# Designing a minibinder against a barstar domain-containing protein

A phenylalanine near the start of this barstar (barnase inhibitor) domain-containing protein offers a binder both a backbone to pair with and an aromatic ring to cover. Our starting point is a 78-residue minibinder. All structures and outcomes here are computed, with each design judged at its modelled interface, and none is measured.

Target: MNTFNFSLNLAEPAASGVYRVANSDLDSIAALGRDAGLRLCRIDLQGCSSKPMLLMRLAAQLDFPIGFGRNWDALMDGLRDLSWLPAKGGYALLLEDAAELQSVAKKDFDVLLELLDDVAKEWAQDGIAFVAFVGLLTGDEVEPDERTSQADDLDEDDDEEEAASR

Starting binder: PRRYNWVSKLLLANYYMRRLRRALREAGASDEEVNISMSYDGESNELMITVLVKDPKYNAIVERYKRRFMERLERRAQ

A model of the two together, with the target as the first chain:
């Protein structure tokens, strides 16, 4: 029988953060987040290559109140609030097709990710999960996250090279 | 648990399923030979991944990747 069962606690505030993922993973992430009761916020970044376009799309697709400023500070304030998008289990932001922004407007892309990480930390301090998934084109090399890894987990090729003897 | 959150588990599962699909393709399986599905139960917080192949000759590959994934998942949970 070819079935895998394992536990996931999707509402853990400790998982809050920013995750670079294969864009092709976003549909499964969305389905899982919905089943877990996370509020899904999908932001389509296809063709987005500038800060003004990025801020406009974020404000529109997150339903920011009319008159909300179009700058980094206003974006951060809105993401720290989200009272017009209530969520019981937390938030999952799905930034779809972000590779063009990364390649064409790298500085603004980096600012966005840093801003999202700061926002996620603050939500976690309030006991609410906030996870942002950034969909990029090349997903074959999306390794398990090793930021909290032990020394044994730094050996990224133990399945491919060391396990090759099997 | 603190060392290994749900996002890391999900990304690890997706990584192994992509590697499995690639290994099956390299062994000659068409895309229609393989069905991989995920089912999550929010009440029990349990994820089930089902892998179906039509031709039993591919079962050994599926079992190898299942074992690798489950062992990696259990190792990190400890």
């Amino acid at each position: 029988m070819n079935t895998f069962n394992f536990s996931l606690n999707l509402a853990e505030p400790a998982a809050s953060g920013v995750y670079r993922v294969a864009n092709s993973d976003l549909d499964s992430i969305a389905a899982l987040g919905r089943d877990a009761g996370l509020r899904l916020c999908r932001i389509d970044l296809q063709g987005c290559s500038s800060k003004p376009m990025l801020l406009m799309r974020l404000a529109a697709q997150l339903d920011f109140p009319i008159g909300f400023g179009r700058n980094w500070d206003a974006l951060m304030d809105g993401l720290r609030d989200l009272s017009w998008l209530p969520a019981k289990g937390g938030y999952a932001l799905l930034l779809e097709d972000a590779a063009e922004l990364q390649s064409v407007a790298k500085k603004d892309f980096d600012v966005l990710l840093e801003l999202l990480d700061d926002v996620a930390k603050e939500w976690a301090q309030d006991g609410i999960a906030f996870v942002a998934f950034v969909g990029l084109l090349t997903g074959d090399e999306v390794e398990p996250d090793e930021r909290t890894s032990q020394a044994d987990d730094l050996d990224e090729d133990d399945d491919e090279e060391e396990a090759a003897s099997r | 648990p603190r060392r290994y959150n749900w996002v890391s588990k999900l990304l690890l599962a997706n990584y192994y399923m992509r590697r499995l699909r690639r290994a099956l393709r390299e062994a000659g399986a068409s895309d229609e030979e393989v069905n991989i599905s995920m089912s999550y139960d929010g009440e029990s917080n349990e994820l089930m991944i089902t892998v179906l192949v039509k031709d039993p000759k591919y079962n050994a590959i599926v079992e190898r990747y299942k074992r690798r994934f489950m062992e990696r998942l259990e190792r990190r949970a400890q």

That phenylalanine is target F6. The binder's second strand pairs with target N2, F4, F6 and L8, while its first helix reaches a hydrophobic patch around target V131 and F133. Each candidate makes swaps in the incumbent, the best binder so far.

## 1. W6T + L10S

What happens when the first helix takes on small polar side chains?

Result: The candidate scores far below the incumbent. Binder W6 originally nestles among target L8, L10, L38, V131 and F133, and binder L10 meets target I29 and L32. The variant has no reliable placement, plausibly because this hydrophobic cover is gone.

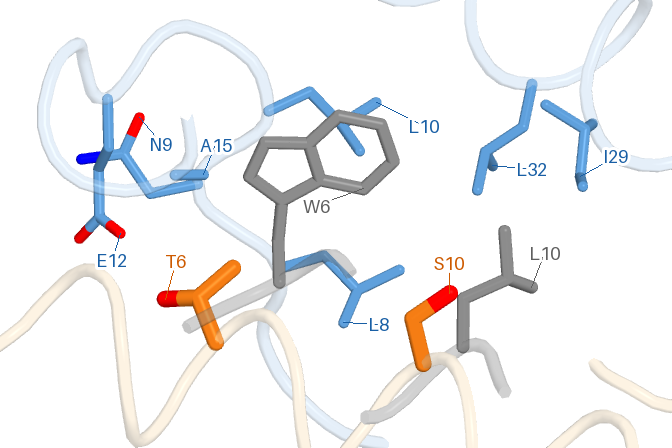
W6T + L10S laid onto the earlier pose near target L8, L10, I29 and L32, with old side chains gray, new ones orange and target residues blue. In every panel, a dashed line is a polar contact in that particular model; the discussion ignores those that don't recur across predictions.

## 2. R18P + R75N

How do proline in the first helix and asparagine near the binder's end compare with arginines?

Result: Predicted affinity falls sharply. The arginines form salt bridges with target D25 and D152, respectively, and the variant's position is uncertain. Neither replacement is charged, and proline may also distort the helix.

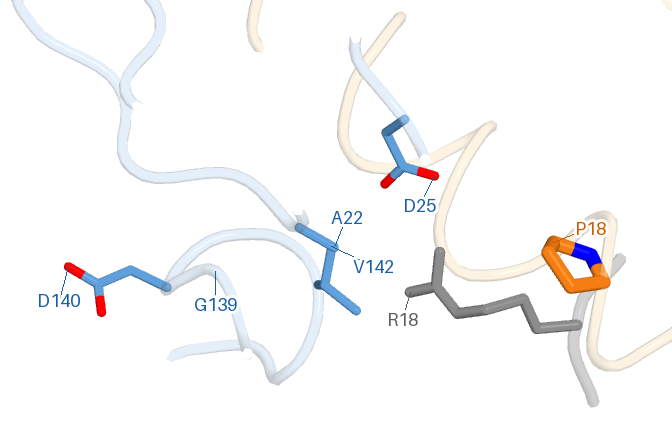
R18P beside target A22, D25 and D140.

## 3. V51R + E63D

What does arginine in the pairing strand do, alongside a shorter acid in the second helix?

Result: This design scores far below the incumbent. Binder V51 pairs with target N2 and rests against target F4, while binder E63 only grazes the target. No dependable pose emerges, perhaps because a long, charged side chain fits poorly beside that ring.

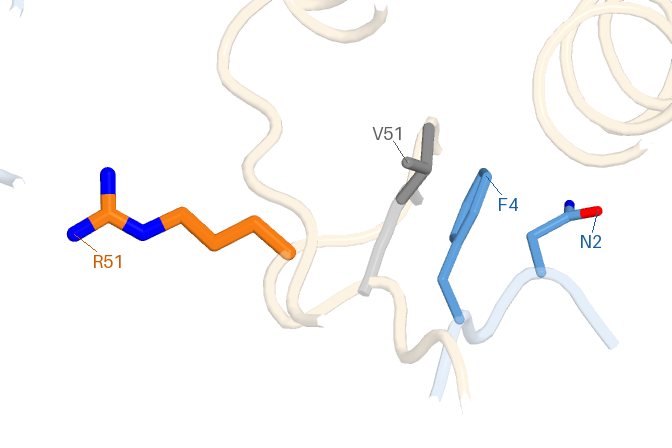
V51R laid onto the earlier pose beside target N2 and F4.

## 4. K9M + M70E

Suppose the first helix gains a methionine and the second trades one for glutamate?

Result: The candidate is predicted to bind more weakly. Binder K9 lies along target F6 and L8 and hydrogen-bonds to the target S7 backbone, a bond methionine's side chain cannot donate. Binder M70 is peripheral, but with the new pose uncertain, neither swap can be singled out.

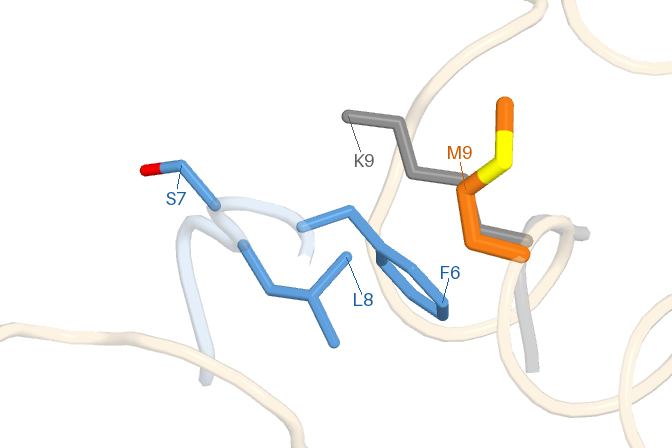
K9M beside target F6, S7 and L8.

## 5. L47G + M48R

How does the pairing strand respond to glycine and arginine?

Result: Predicted affinity rises, and both swaps carry forward. Binder G47 keeps the backbone pairing with target F6 but gives up leucine's packing. Binder R48 still touches target T3, and binder M38 now reaches target L32. Neighbors may have room to repack, though the contacts do not clearly explain the gain.

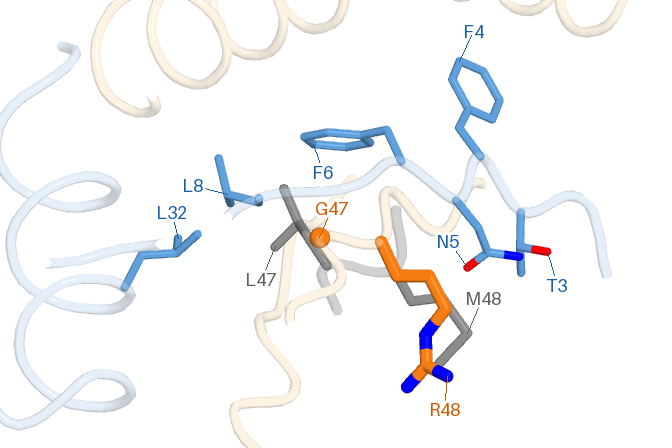
L47G + M48R among target T3, N5, F6, L8 and L32.

## 6. N14F + N45K

What follows from replacing asparagines in the first helix and the pairing strand?

Result: The pair scores far above the incumbent and takes its place. Binder N14 touches target D25 and hydrogen-bonds to S28, whereas F14 spreads across target D25, S28, I29 and L32. Binder K45 preserves the pairing with target L8. Burial of the new ring is a likely explanation, although the swaps are not tested separately.

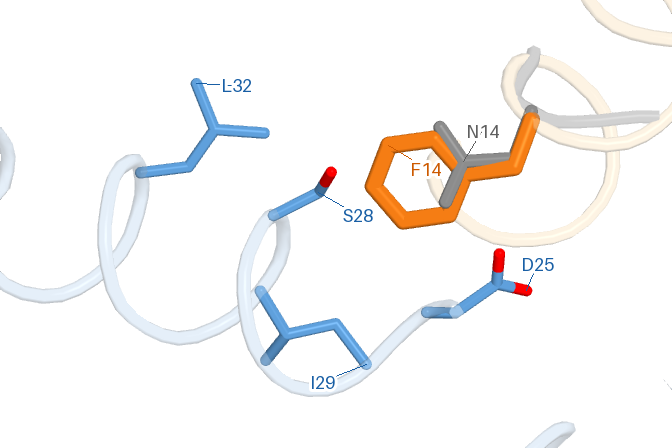
N14F beside target D25, S28, I29 and L32, with the old binder laid onto the new pose.

## 7. L20V + Y40F

What if a first-helix leucine shrinks and a first-strand tyrosine loses its hydroxyl?

Result: Predicted affinity falls. Binder F40 still contacts target L8, L10 and A36, but the hydrogen bond to the target L10 backbone disappears and the pose shifts. Binder position 20 also loses a faint contact with target F4, so either swap could contribute.

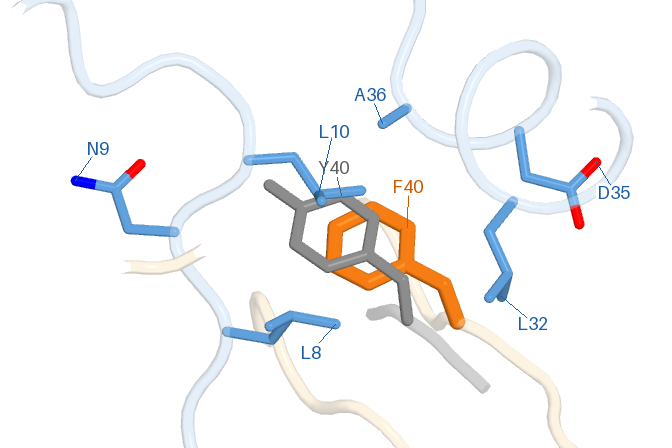
Y40F near target L8, L10 and A36.

## 8. K9Q + R19Y

How does the first helix fare with neutral residues replacing these positive ones?

Result: It is predicted to bind much more weakly. Binder Q9 stays against target L8 but lacks lysine's bond to the target S7 backbone, possibly through shorter reach. Binder Y19 meets target L154 instead of skimming the acidic tail, and binder Y40 loses its bond to target L10.

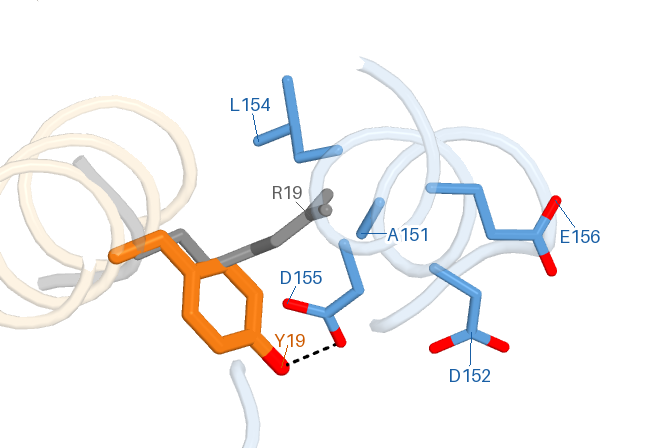
R19Y near target L154, D155 and E156.

## 9. L11A + K66Q

What comes of shortening a side chain in each helix?

Result: The candidate scores below the incumbent. Binder A11 loses leucine's contact with target V21. Binder Q66 remains against target F4 but drops lysine's hydrogen bonds to target N2 and T3. Both losses may matter.

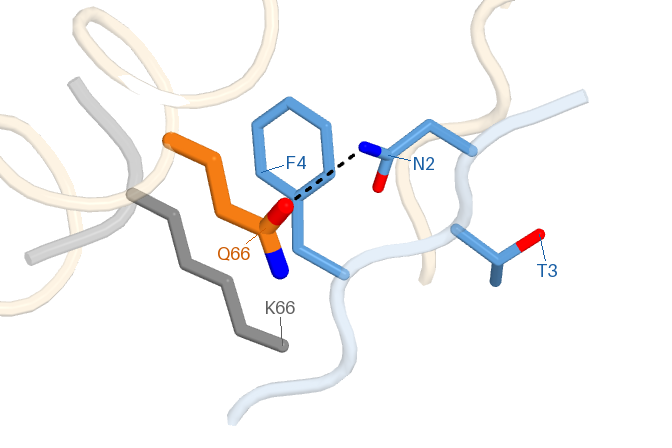
K66Q beside target N2, T3 and F4.

## 10. W6R + R64H + R68K + R72W

What if the first-helix tryptophan becomes arginine while second-helix arginines are replaced?

Result: Predicted affinity falls steeply. In a shifted pose, binder R6 leaves the patch at target L10, V131 and F133 for target S16 and Y19. The other swapped positions lose touch with the target's tail. A charge probably suits the hydrophobic patch poorly, but its share of the loss is unknown.

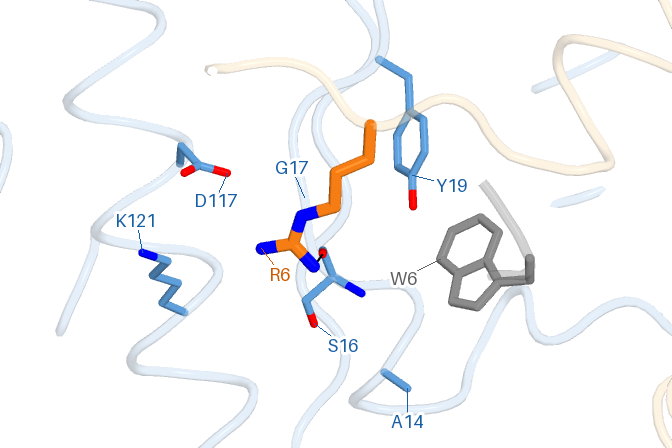
W6R near target S16 and Y19, with the old binder laid onto the new pose.

## 11. L10V + Y40M + R64Y + Y65M

How do swaps spread over both helices and the first strand add up?

Result: They score far below the incumbent. Binder M40 packs near tyrosine's old place without its bond to target L10, and binder M65 loses a hydrogen bond to target D155. The binder also moves, pulling its W6 away from target A11, E12 and A15, which may add to the cost.

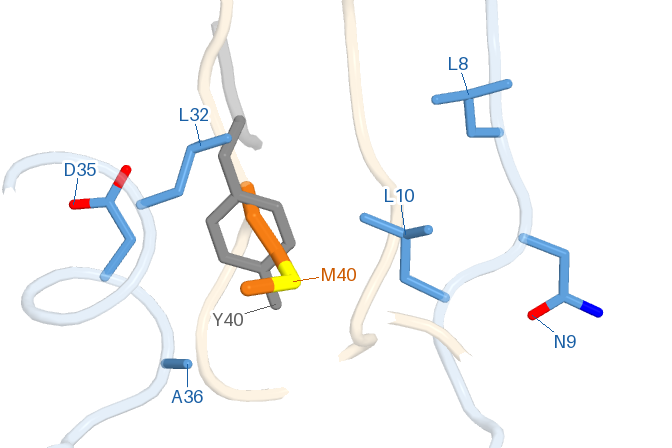
Y40M among target L10, L32, D35 and A36.

## 12. V7A + S8Q + E26R + Y65M

What does Y65M do when combined with these first-helix swaps?

Result: The candidate is predicted to bind more tightly and becomes the incumbent. Binder A7 keeps target Y19 and F133 while releasing V131, and binder W6 regains its bond to the target L10 backbone. Binder Q8, R26 and M65 make only glancing contacts, and binder R68 gains a salt bridge to target D158. Alanine may let the neighboring tryptophan settle, and added positive charge may suit the acidic tail.

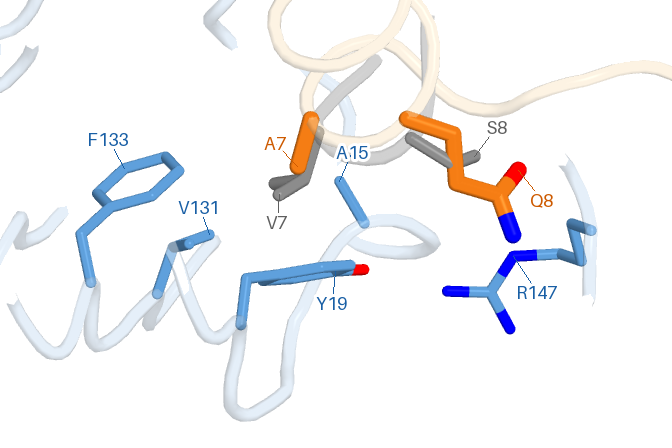
V7A + S8Q near target Y19, V131 and F133.

## 13. S39G + R72Y

What is the effect of glycine in the first strand and tyrosine in the second helix?

Result: Predicted affinity falls. Binder position 39 brushes target L32 either way, while position 72 moves from target L154 to Q150. A looser strand or less attraction to the acidic tail could be responsible.

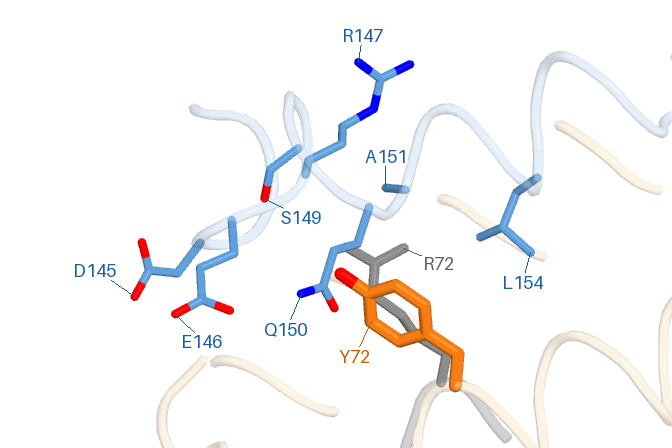
R72Y near target R147, Q150 and L154.

## 14. P1N + R72Y

And if that tyrosine comes with a swap at the binder's first residue?

Result: This candidate also scores below the incumbent. Binder position 1 has no lasting target contact before or after. Binder Y72 keeps target L154 and adds a bond to the target Q150 backbone, but binder W6 loses its bond to target L10. The repeated decline points toward R72Y without isolating it.

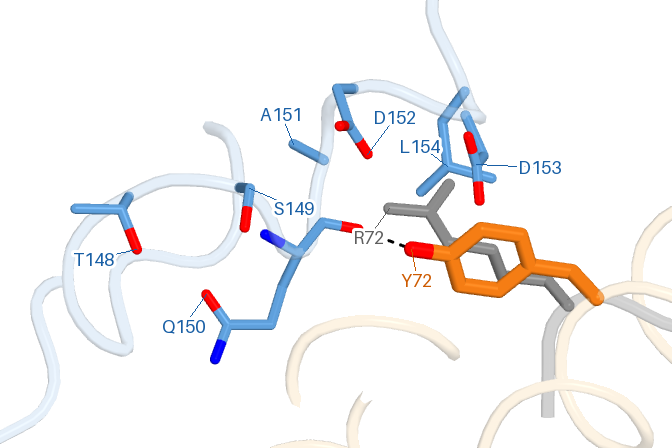
R72Y beside target Q150, D153 and L154.

## 15. R18S + R19Y + S39Y + R72Q

What happens when helical arginines turn neutral and the first strand gains a ring?

Result: The design is predicted to bind more weakly. Binder positions 18 and 19 lose their salt bridges to target D25 and D155. The pose changes, with binder Q72 trading target L154 for the D145 backbone and binder Y39 remaining marginal. Reduced charge complementarity is a reasonable explanation.

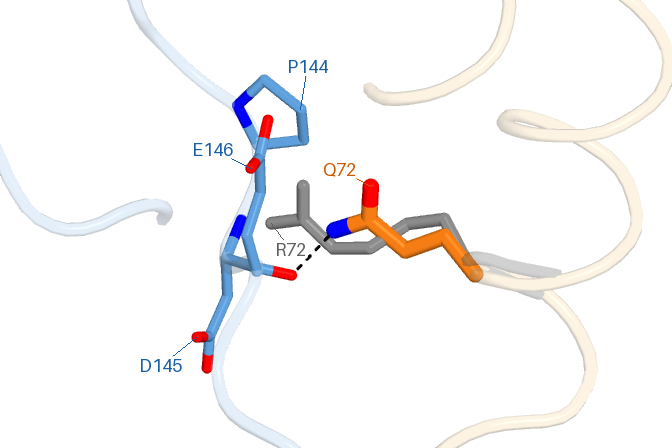
R72Q near target P144, D145 and E146, with the old binder laid onto the new pose.

## 16. A7I + K66E + R72S + R75I

How does a larger residue beside the tryptophan combine with replacing basic residues toward the binder's end?

Result: It scores far below the incumbent. Binder I7 adds target A15 and V131, but binder W6 loses target L38 and F133, suggesting crowding. Binder E66 lacks lysine's bond to the target T3 backbone, and binder S72 and I75 let go of the tail.

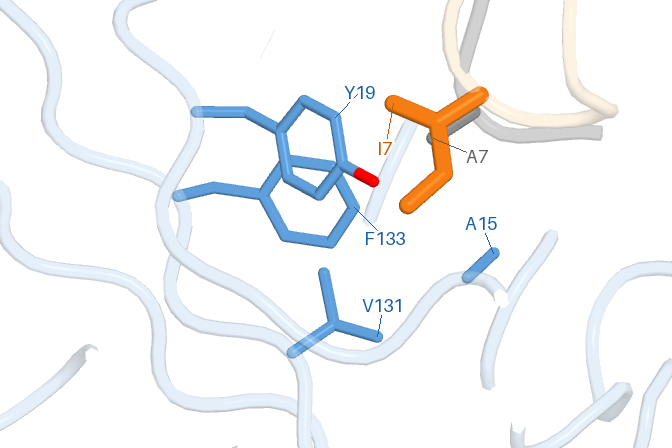
A7I among target A15, Y19, V131 and F133.

## What the target wants

The best design is candidate 12, which scores far above the start and has a confidently predicted interface. It carries V7A + S8Q + N14F + E26R + N45K + L47G + M48R + Y65M.

Final binder: PRRYNWAQKLLLAFYYMRRLRRALRRAGASDEEVNISMSYDGESKEGRITVLVKDPKYNAIVERMKRRFMERLERRAQ

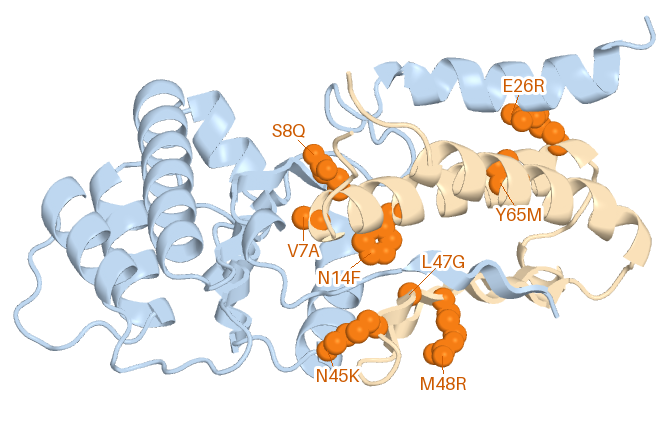
The final complex, with the target pale blue, the binder pale orange and side chains that differ from the start as orange spheres.

Because swaps always come in groups, preferences at single positions are inferences. The predictions favor a binder strand whose positions 45, 47, 49 and 51 pair with target L8, F6, F4 and N2. Glycine can serve at 47, while hydrophobic binder residues M38, I49, V51, F69 and L73 cover the target's phenylalanines.

On the binder's first helix, they favor tryptophan at 6 against target V131 and F133, a small neighbor at 7, leucines at 10 and 11, and phenylalanine at 14 against target I29. They also favor binder K9 and K66, which donate hydrogen bonds to the target backbone, and tyrosine at binder position 40, although its hydrogen bond is absent from the final model. Binder arginines at 18, 19, 64, 68 and 72 complement target D25 and the acidic tail, though the tail contacts vary between models.

The predictions argue against polar or charged replacements at binder positions 6, 10 and 51, proline within the first helix, crowding beside the tryptophan, and removing positive charge that faces this acidic target.